Q: The target is a MarR family winged helix-turn-helix transcriptional regulator from Rubrobacter.

Target sequence: MNIEGGEALSERLVEDLMSLWRILRGVTNPMKRGEITPQQYWLLRQLWREGPMSIGEIARSLGITQGSATSACQRLERAGMVRRERQAEDERVVLVELTEKGREQYEGWKRRRREVLSGLVSVLDEGEKRELSRLIERVLEAAEERVEEDRR

Starting minibinder: DDDDDDDEDEEEHKEFQINQLKIGIKEFKKLIEEAKKGDKEKEKEVKKMFKELLENIMNLLKSANPENAKILKILLIIVLKSYFKFLNR

Backbone model:
Amino acid sequence: MNIEGGEALSERLVEDLMSLWRILRGVTNPMKRGEITPQQYWLLRQLWREGPMSIGEIARSLGITQGSATSACQRLERAGMVRRERQAEDERVVLVELTEKGREQYEGWKRRRREVLSGLVSVLDEGEKRELSRLIERVLEAAEERVEEDRR
Amino acid sequence: DDDDDDDEDEEEHKEFQINQLKIGIKEFKKLIEEAKKGDKEKEKEVKKMFKELLENIMNLLKSANPENAKILKILLIIVLKSYFKFLNR
Repeated sequence: MNIEGGEALSERLVEDLMSLWRILRGVTNPMKRGEITPQQYWLLRQLWREGPMSIGEIARSLGITQGSATSACQRLERAGMVRRERQAEDERVVLVELTEKGREQYEGWKRRRREVLSGLVSVLDEGEKRELSRLIERVLEAAEERVEEDRR
Repeated sequence: DDDDDDDEDEEEHKEFQINQLKIGIKEFKKLIEEAKKGDKEKEKEVKKMFKELLENIMNLLKSANPENAKILKILLIIVLKSYFKFLNR
């Protein structure tokens, strides 16, 4: 019966998509891989986006206490990911900034997702890639229309 | 390199921030219970933590979407009620 077959296929597809999502997140997300704690990751991201920041600015940006921000910065400093610099005009002002190692590490995590996805699609031949791309585009169009309707 | 504006993980970041606030509020309530024993040093710590929580919540409200703003306002009310109840003990 077509209705029963359609539901079974849709359920299988949903399960497959969820499995793919979990695998990709597990392979590409450094927090899920255990490479870095969530506090440390978001701290590096904020420094990458905003440039040098004081401990107070870091704490406010992440929603954590200044003590927690200090501890996270100390751990990242020991790992060579950030450094603390006193300002020449006022030595009481200390800013935290990324080192070259910290910047390269964060940017490397961003690149990893693309590399993993490229590897996964490479198992498909060109015709299969073309058809998958077409199907994904249809789903993306439906998703964008839903987002637009929710903003009314 | 225009990917610098990519905020693909922005939703995950917002969830992290809200979770950290919830953890901080739990610690704040614990600190209040310790301060009720009359320790003036703990009372100073309660006031300091109140100011930090308030500042963090207000900062996150500046860029919150409507759903997150509802959550942040609830957290703000909890912090305010807890602190003023402590002051009026």

A: All structures and binding effects here come from computation, not measurement.

Q: True or false: arginine in place of the binder's Gln17 is predicted to favor binding.

A: False; it is predicted to disfavor binding. Gln17, in the first helix, hydrogen-bonds to the backbone of target Ser61 and rests against Leu62. With arginine, no reliable binding arrangement emerges. Its longer, charged side chain may fit poorly so near target Arg60.

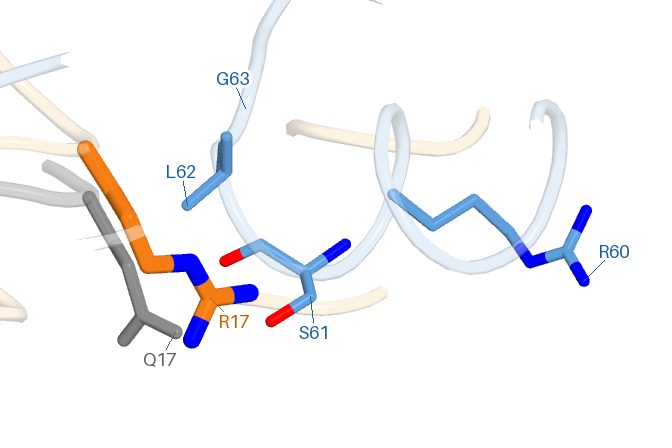
Arginine in place of Gln17 near target Ser61 and Leu62, with the old side chain gray, the new one orange and target residues blue. These views use one predicted model apiece and draw its polar contacts as dashes; the discussion ignores those that don't recur across predictions.

Q: Do tyrosine in place of Gln20 and histidine in place of Asn59 strengthen predicted binding?

A: No, it gets much weaker. Gln20 hydrogen-bonds to target Gln39 and lies against Ile64, while Asn59, in the second helix, bonds to the backbone of target Arg60. The candidate has no dependable placement. Rings may disrupt these amide bonds, but neither mutation can be blamed individually.

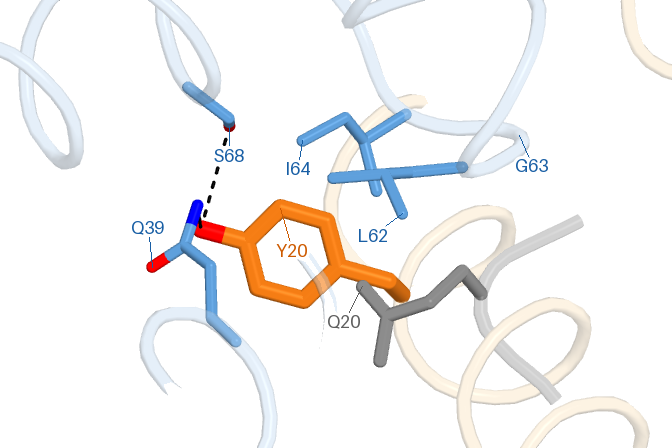
Tyrosine in place of Gln20, near target Gln39 and Ile64.

Q: Is predicted binding preserved, improved or reduced with glutamate in place of Asp7, arginine in place of Glu8 and phenylalanine in place of Glu10?

A: Greatly reduced, leaving the complex uncertain. Asp7 and Glu8 have no stable contacts, but Glu10 forms salt bridges with target Arg45 and Arg49. Phenylalanine cannot make those, and the added arginine may also be repelled by this positive surface.

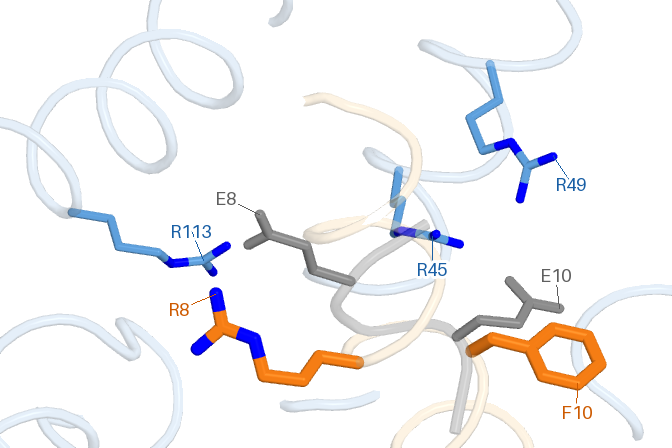
Arginine in place of Glu8 and phenylalanine in place of Glu10, with target Arg45, Arg49 and Arg113.

Q: True or false: serine in place of Asp9 and methionine in place of Glu10 should favor binding.

A: False; they are predicted to disfavor it strongly. Asp9 hydrogen-bonds to target Tyr41, leans on Trp42 and pairs with Arg45. Both replacements are neutral, and the candidate finds no convincing fit, plausibly because two acids facing target arginines disappear together.

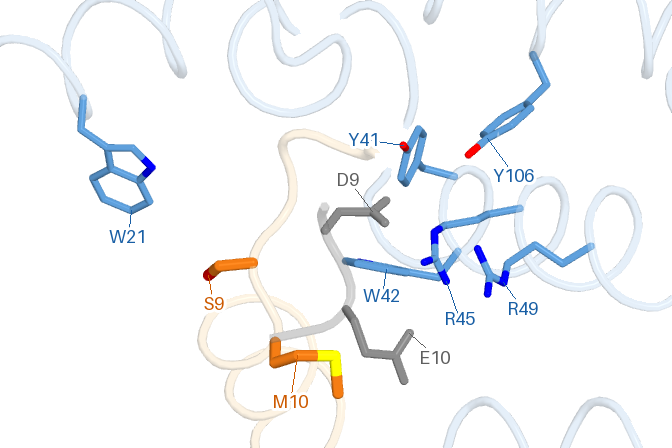
Serine in place of Asp9 and methionine in place of Glu10, with target Tyr41, Trp42, Arg45 and Arg49.

Q: Does isoleucine in place of the binder's Leu60 strengthen predicted binding?

A: Yes, and this becomes the running best. In the second helix, leucine only grazes target Arg60 and Ser61, and isoleucine grazes Arg60 and Gly63. Elsewhere, binder Glu12 gains a salt bridge to Arg25 and binder Leu21 meets Gly63, while the bridges from binder Asp9 to Arg45 and binder Glu55 to Arg60 go. The binder may settle differently, but the contacts don't clearly explain the gain.

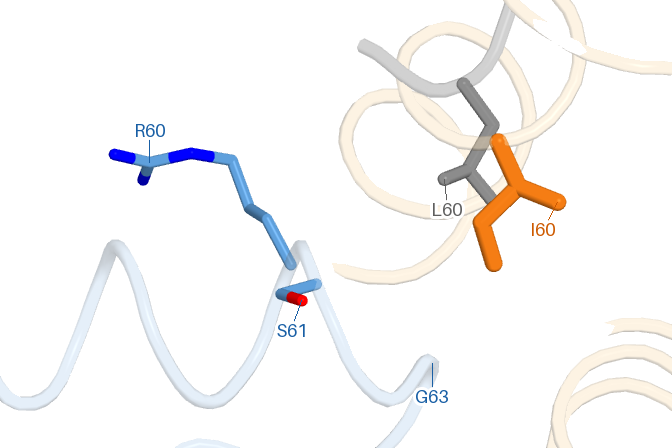
Isoleucine in place of Leu60, near target Arg60, Ser61 and Gly63.

Q: Is predicted binding preserved, improved or reduced with glutamate in place of Asp9 and tyrosine in place of Asn59?

A: Improved, so both carry forward. Glu9 keeps the hydrogen bond to target Tyr41 and the contact with Trp42, adds a bond to Tyr106, and pairs with Arg45 instead of Arg113. Its extra reach probably helps. Tyr59 gives up the backbone bond but lies against target Arg60 and Ser61. Binder Glu12 loses its bridge to Arg25. Either mutation could account for the gain.

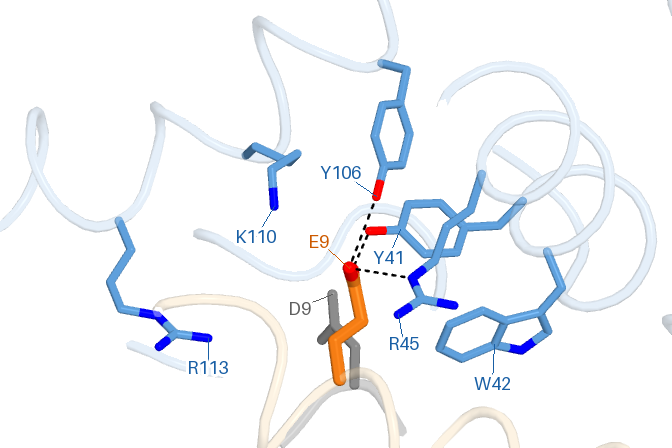
Glutamate in place of Asp9, among target Tyr41, Trp42, Arg45 and Tyr106.

Q: True or false: glutamine in place of Glu8, aspartate in place of Glu12 and arginine in place of Tyr59 should improve on the running best.

A: False; predicted binding falls sharply, with no trustworthy arrangement. In the running best, Glu8 brushes target Arg113, Glu12 rests on Trp42, and Tyr59 covers Arg60 and Ser61. Placing arginine beside target Arg60 could cause repulsion, though that mutation is not isolated.

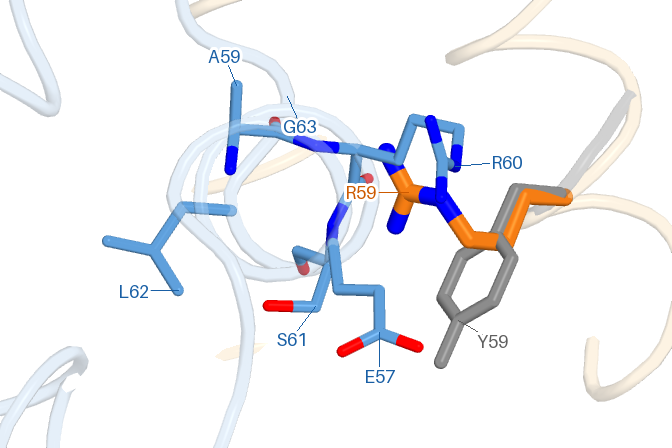
Arginine in place of Tyr59, laid onto the earlier design's pose near target Arg60 and Ser61.

Q: Do isoleucine in place of His13 and glutamine in place of Asn56 strengthen predicted binding?

A: No, it gets much weaker, and the binder's position becomes unclear. His13 sits against target Trp42. Asn56 contacts target Arg60 and Gly63 and hydrogen-bonds to the Ile64 backbone. Losing a flat ring could hurt, as could lengthening a well-placed amide.

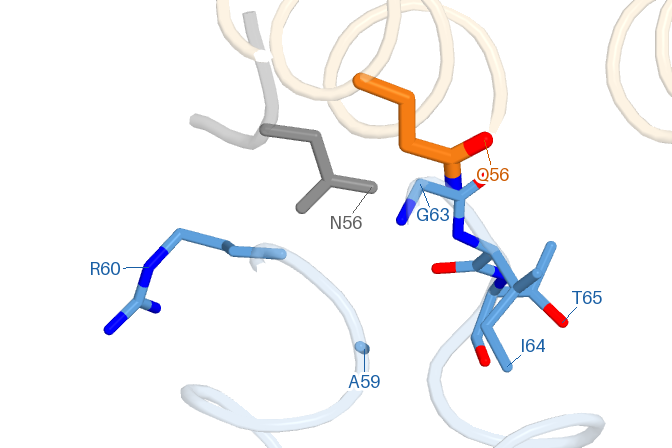
Glutamine in place of Asn56, near target Arg60, Gly63 and Ile64.

Q: Is predicted binding preserved, improved or reduced with leucine in place of Phe16 and tyrosine in place of Asn56?

A: Greatly reduced, with no credible complex. Phe16 nestles among target Pro38, Gln39, Trp42 and Leu62. Leucine may underfill that space, while tyrosine may be too bulky to reproduce Asn56's backbone bond.

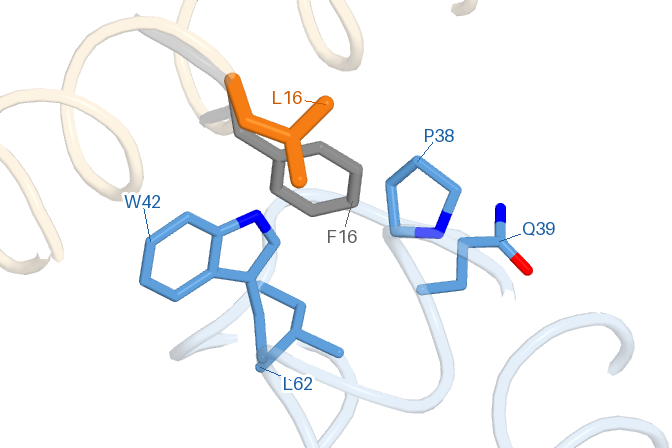
Leucine in place of Phe16, laid onto the earlier design's pose among target Pro38, Gln39, Trp42 and Leu62.

Q: True or false: aspartate in place of Glu12, alone, should favor binding.

A: False; predicted binding is essentially unaffected, and the running best stays. Either acid rests on target Trp42. This suggests that the earlier triple mutation's loss involves position 8 or 59.

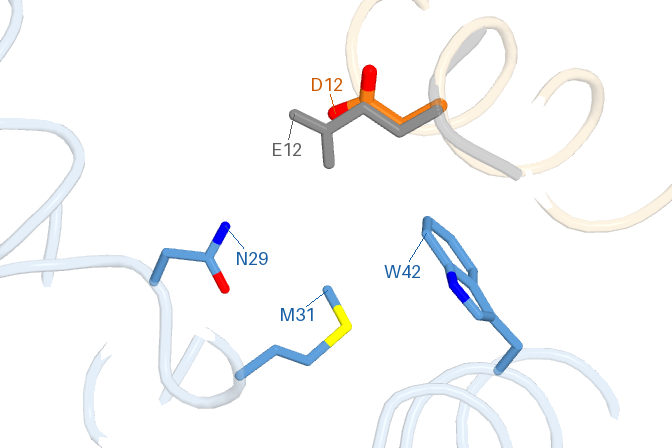
Aspartate in place of Glu12, beside target Trp42.

Q: Do glutamate in place of Asp5, aspartate in place of Glu10 and phenylalanine in place of His13 strengthen predicted binding?

A: Yes, and all three join the running best. Asp5 has no lasting contact, whereas Glu5 reaches target Arg113 for a salt bridge. Asp10 pairs with both Arg45 and Arg49, where Glu10 by now holds only Arg45. Phe13 extends the contact with target Trp42 to Gln46 and Leu62, as suits a larger, more hydrophobic ring. Binder Glu12 also regains Arg25. The credit cannot be divided.

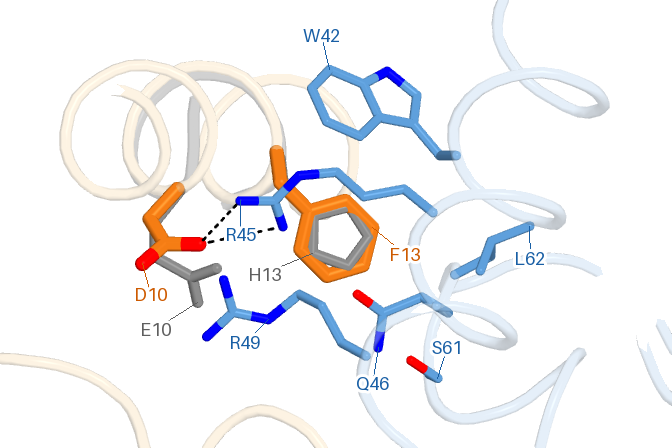
Phenylalanine in place of His13 and aspartate in place of Glu10, with target Trp42, Arg45, Gln46, Arg49 and Leu62.

Q: Is predicted binding preserved, improved or reduced with glutamate in place of Asp2, glutamate in place of Ser63 and aspartate in place of Asn68?

A: Preserved, and none is kept. Asp2, in a loop, skims target Lys110, while Glu2 has no steady partner. Binder positions 63 and 68, in the second and third helices, make no lasting target contact before or after.

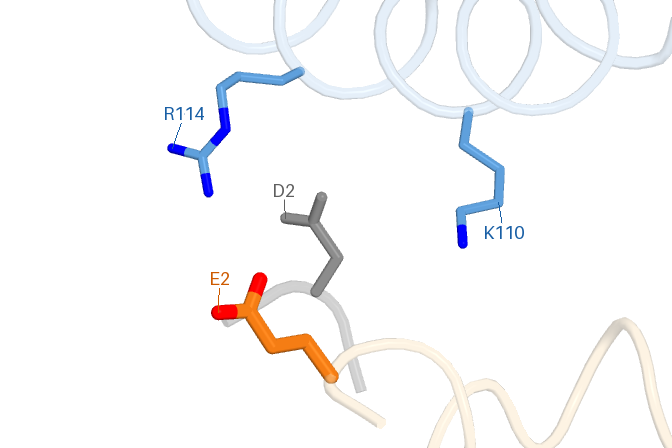
Glutamate in place of Asp2, with target Lys110 and Arg114.

Q: True or false: glutamate in place of Asp2, alone, should favor binding.

A: False; predicted binding hardly changes. Both acids only brush target Lys110, so the extra length appears to add nothing.

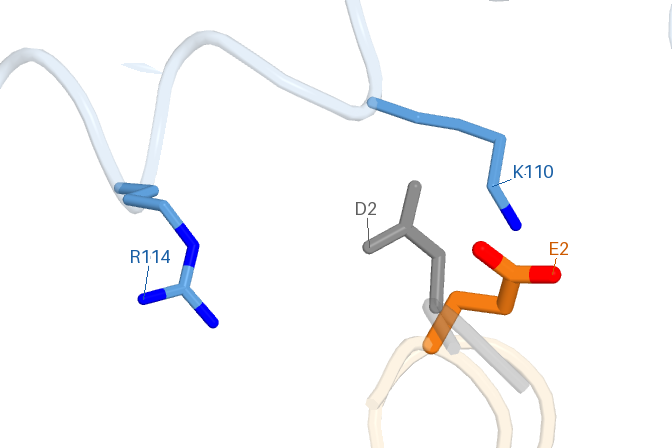
Glutamate in place of Asp2 as a single mutation, near target Lys110 and Arg114.

Q: Does isoleucine in place of Phe16 strengthen predicted binding?

A: No, it gets much weaker. Isoleucine keeps target Trp42 but loses Pro38, Gln39 and Leu62. Binder Gln20 also loses its hydrogen bond to Gln39, though it gains contact with Gly63. This single mutation suggests that a smaller aliphatic side chain cannot fill the ring's space, consistent with the leucine candidate.

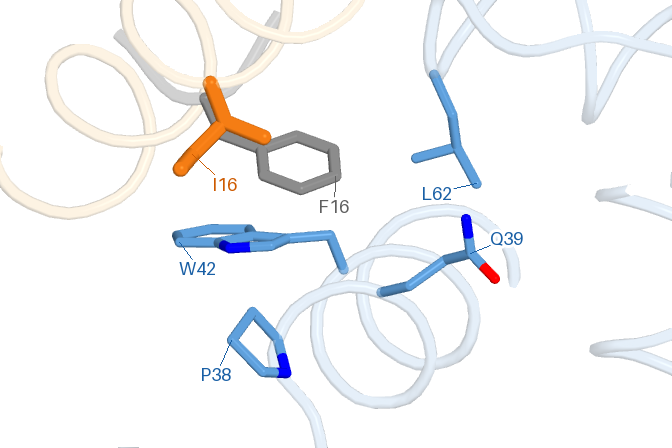
Isoleucine in place of Phe16, among target Pro38, Gln39, Trp42 and Leu62.

Q: Is predicted binding preserved, improved or reduced with glutamate in place of Asp2 and arginine in place of Glu11?

A: Preserved, so the running best stands. Position 2 still only skims target Lys110. Neither residue at position 11 engages the target steadily, which probably explains why reversing its charge is tolerated.

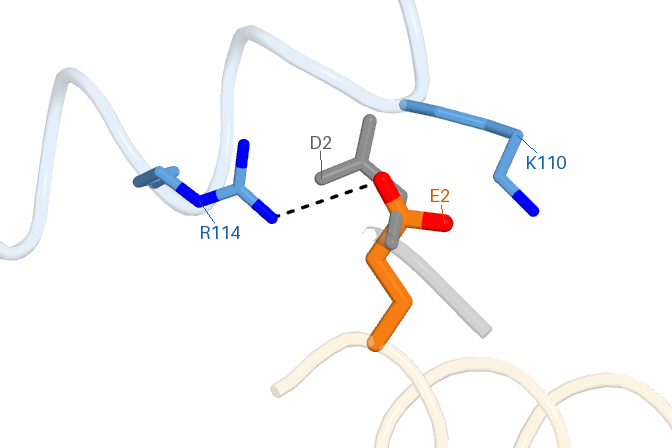
Glutamate in place of Asp2, shown beside target Lys110 and Arg114.

Q: Which design is best overall?

A: The one carrying Glu5, Glu9, Asp10, Phe13, Tyr59 and Ile60. It is predicted to bind far better than the start, with a confidently modelled interface.

Its sequence: DDDDEDDEEDEEFKEFQINQLKIGIKEFKKLIEEAKKGDKEKEKEVKKMFKELLENIMYILKSANPENAKILKILLIIVLKSYFKFLNR

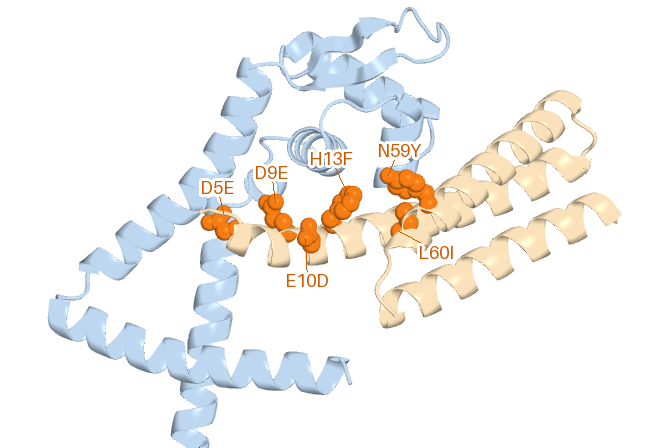
The whole final complex, with the target pale blue, the binder pale orange and side chains that differ from the start as orange spheres.

Q: What does this target want from a binder?

A: The predictions favor a first helix with acids at 5, 9 and 10, facing target Arg113, Arg45 and Arg49, and aromatic rings at 13 and 16 against target Trp42 and Leu62. Binder amides at 17, 20 and 56 supply hydrogen bonds to target Ser61, Gln39 and Ile64. Tyr59 and Ile60 suit the edge near target Arg60. Binder positions 2, 11, 12, 63 and 68 tolerate the changes tried.

The clearest things to avoid are isoleucine at 16 and arginine at 17. On evidence from combined mutations only, the predictions also discourage removing the charges at 9 and 10, enlarging the amides at 20 and 56, or putting arginine at 59.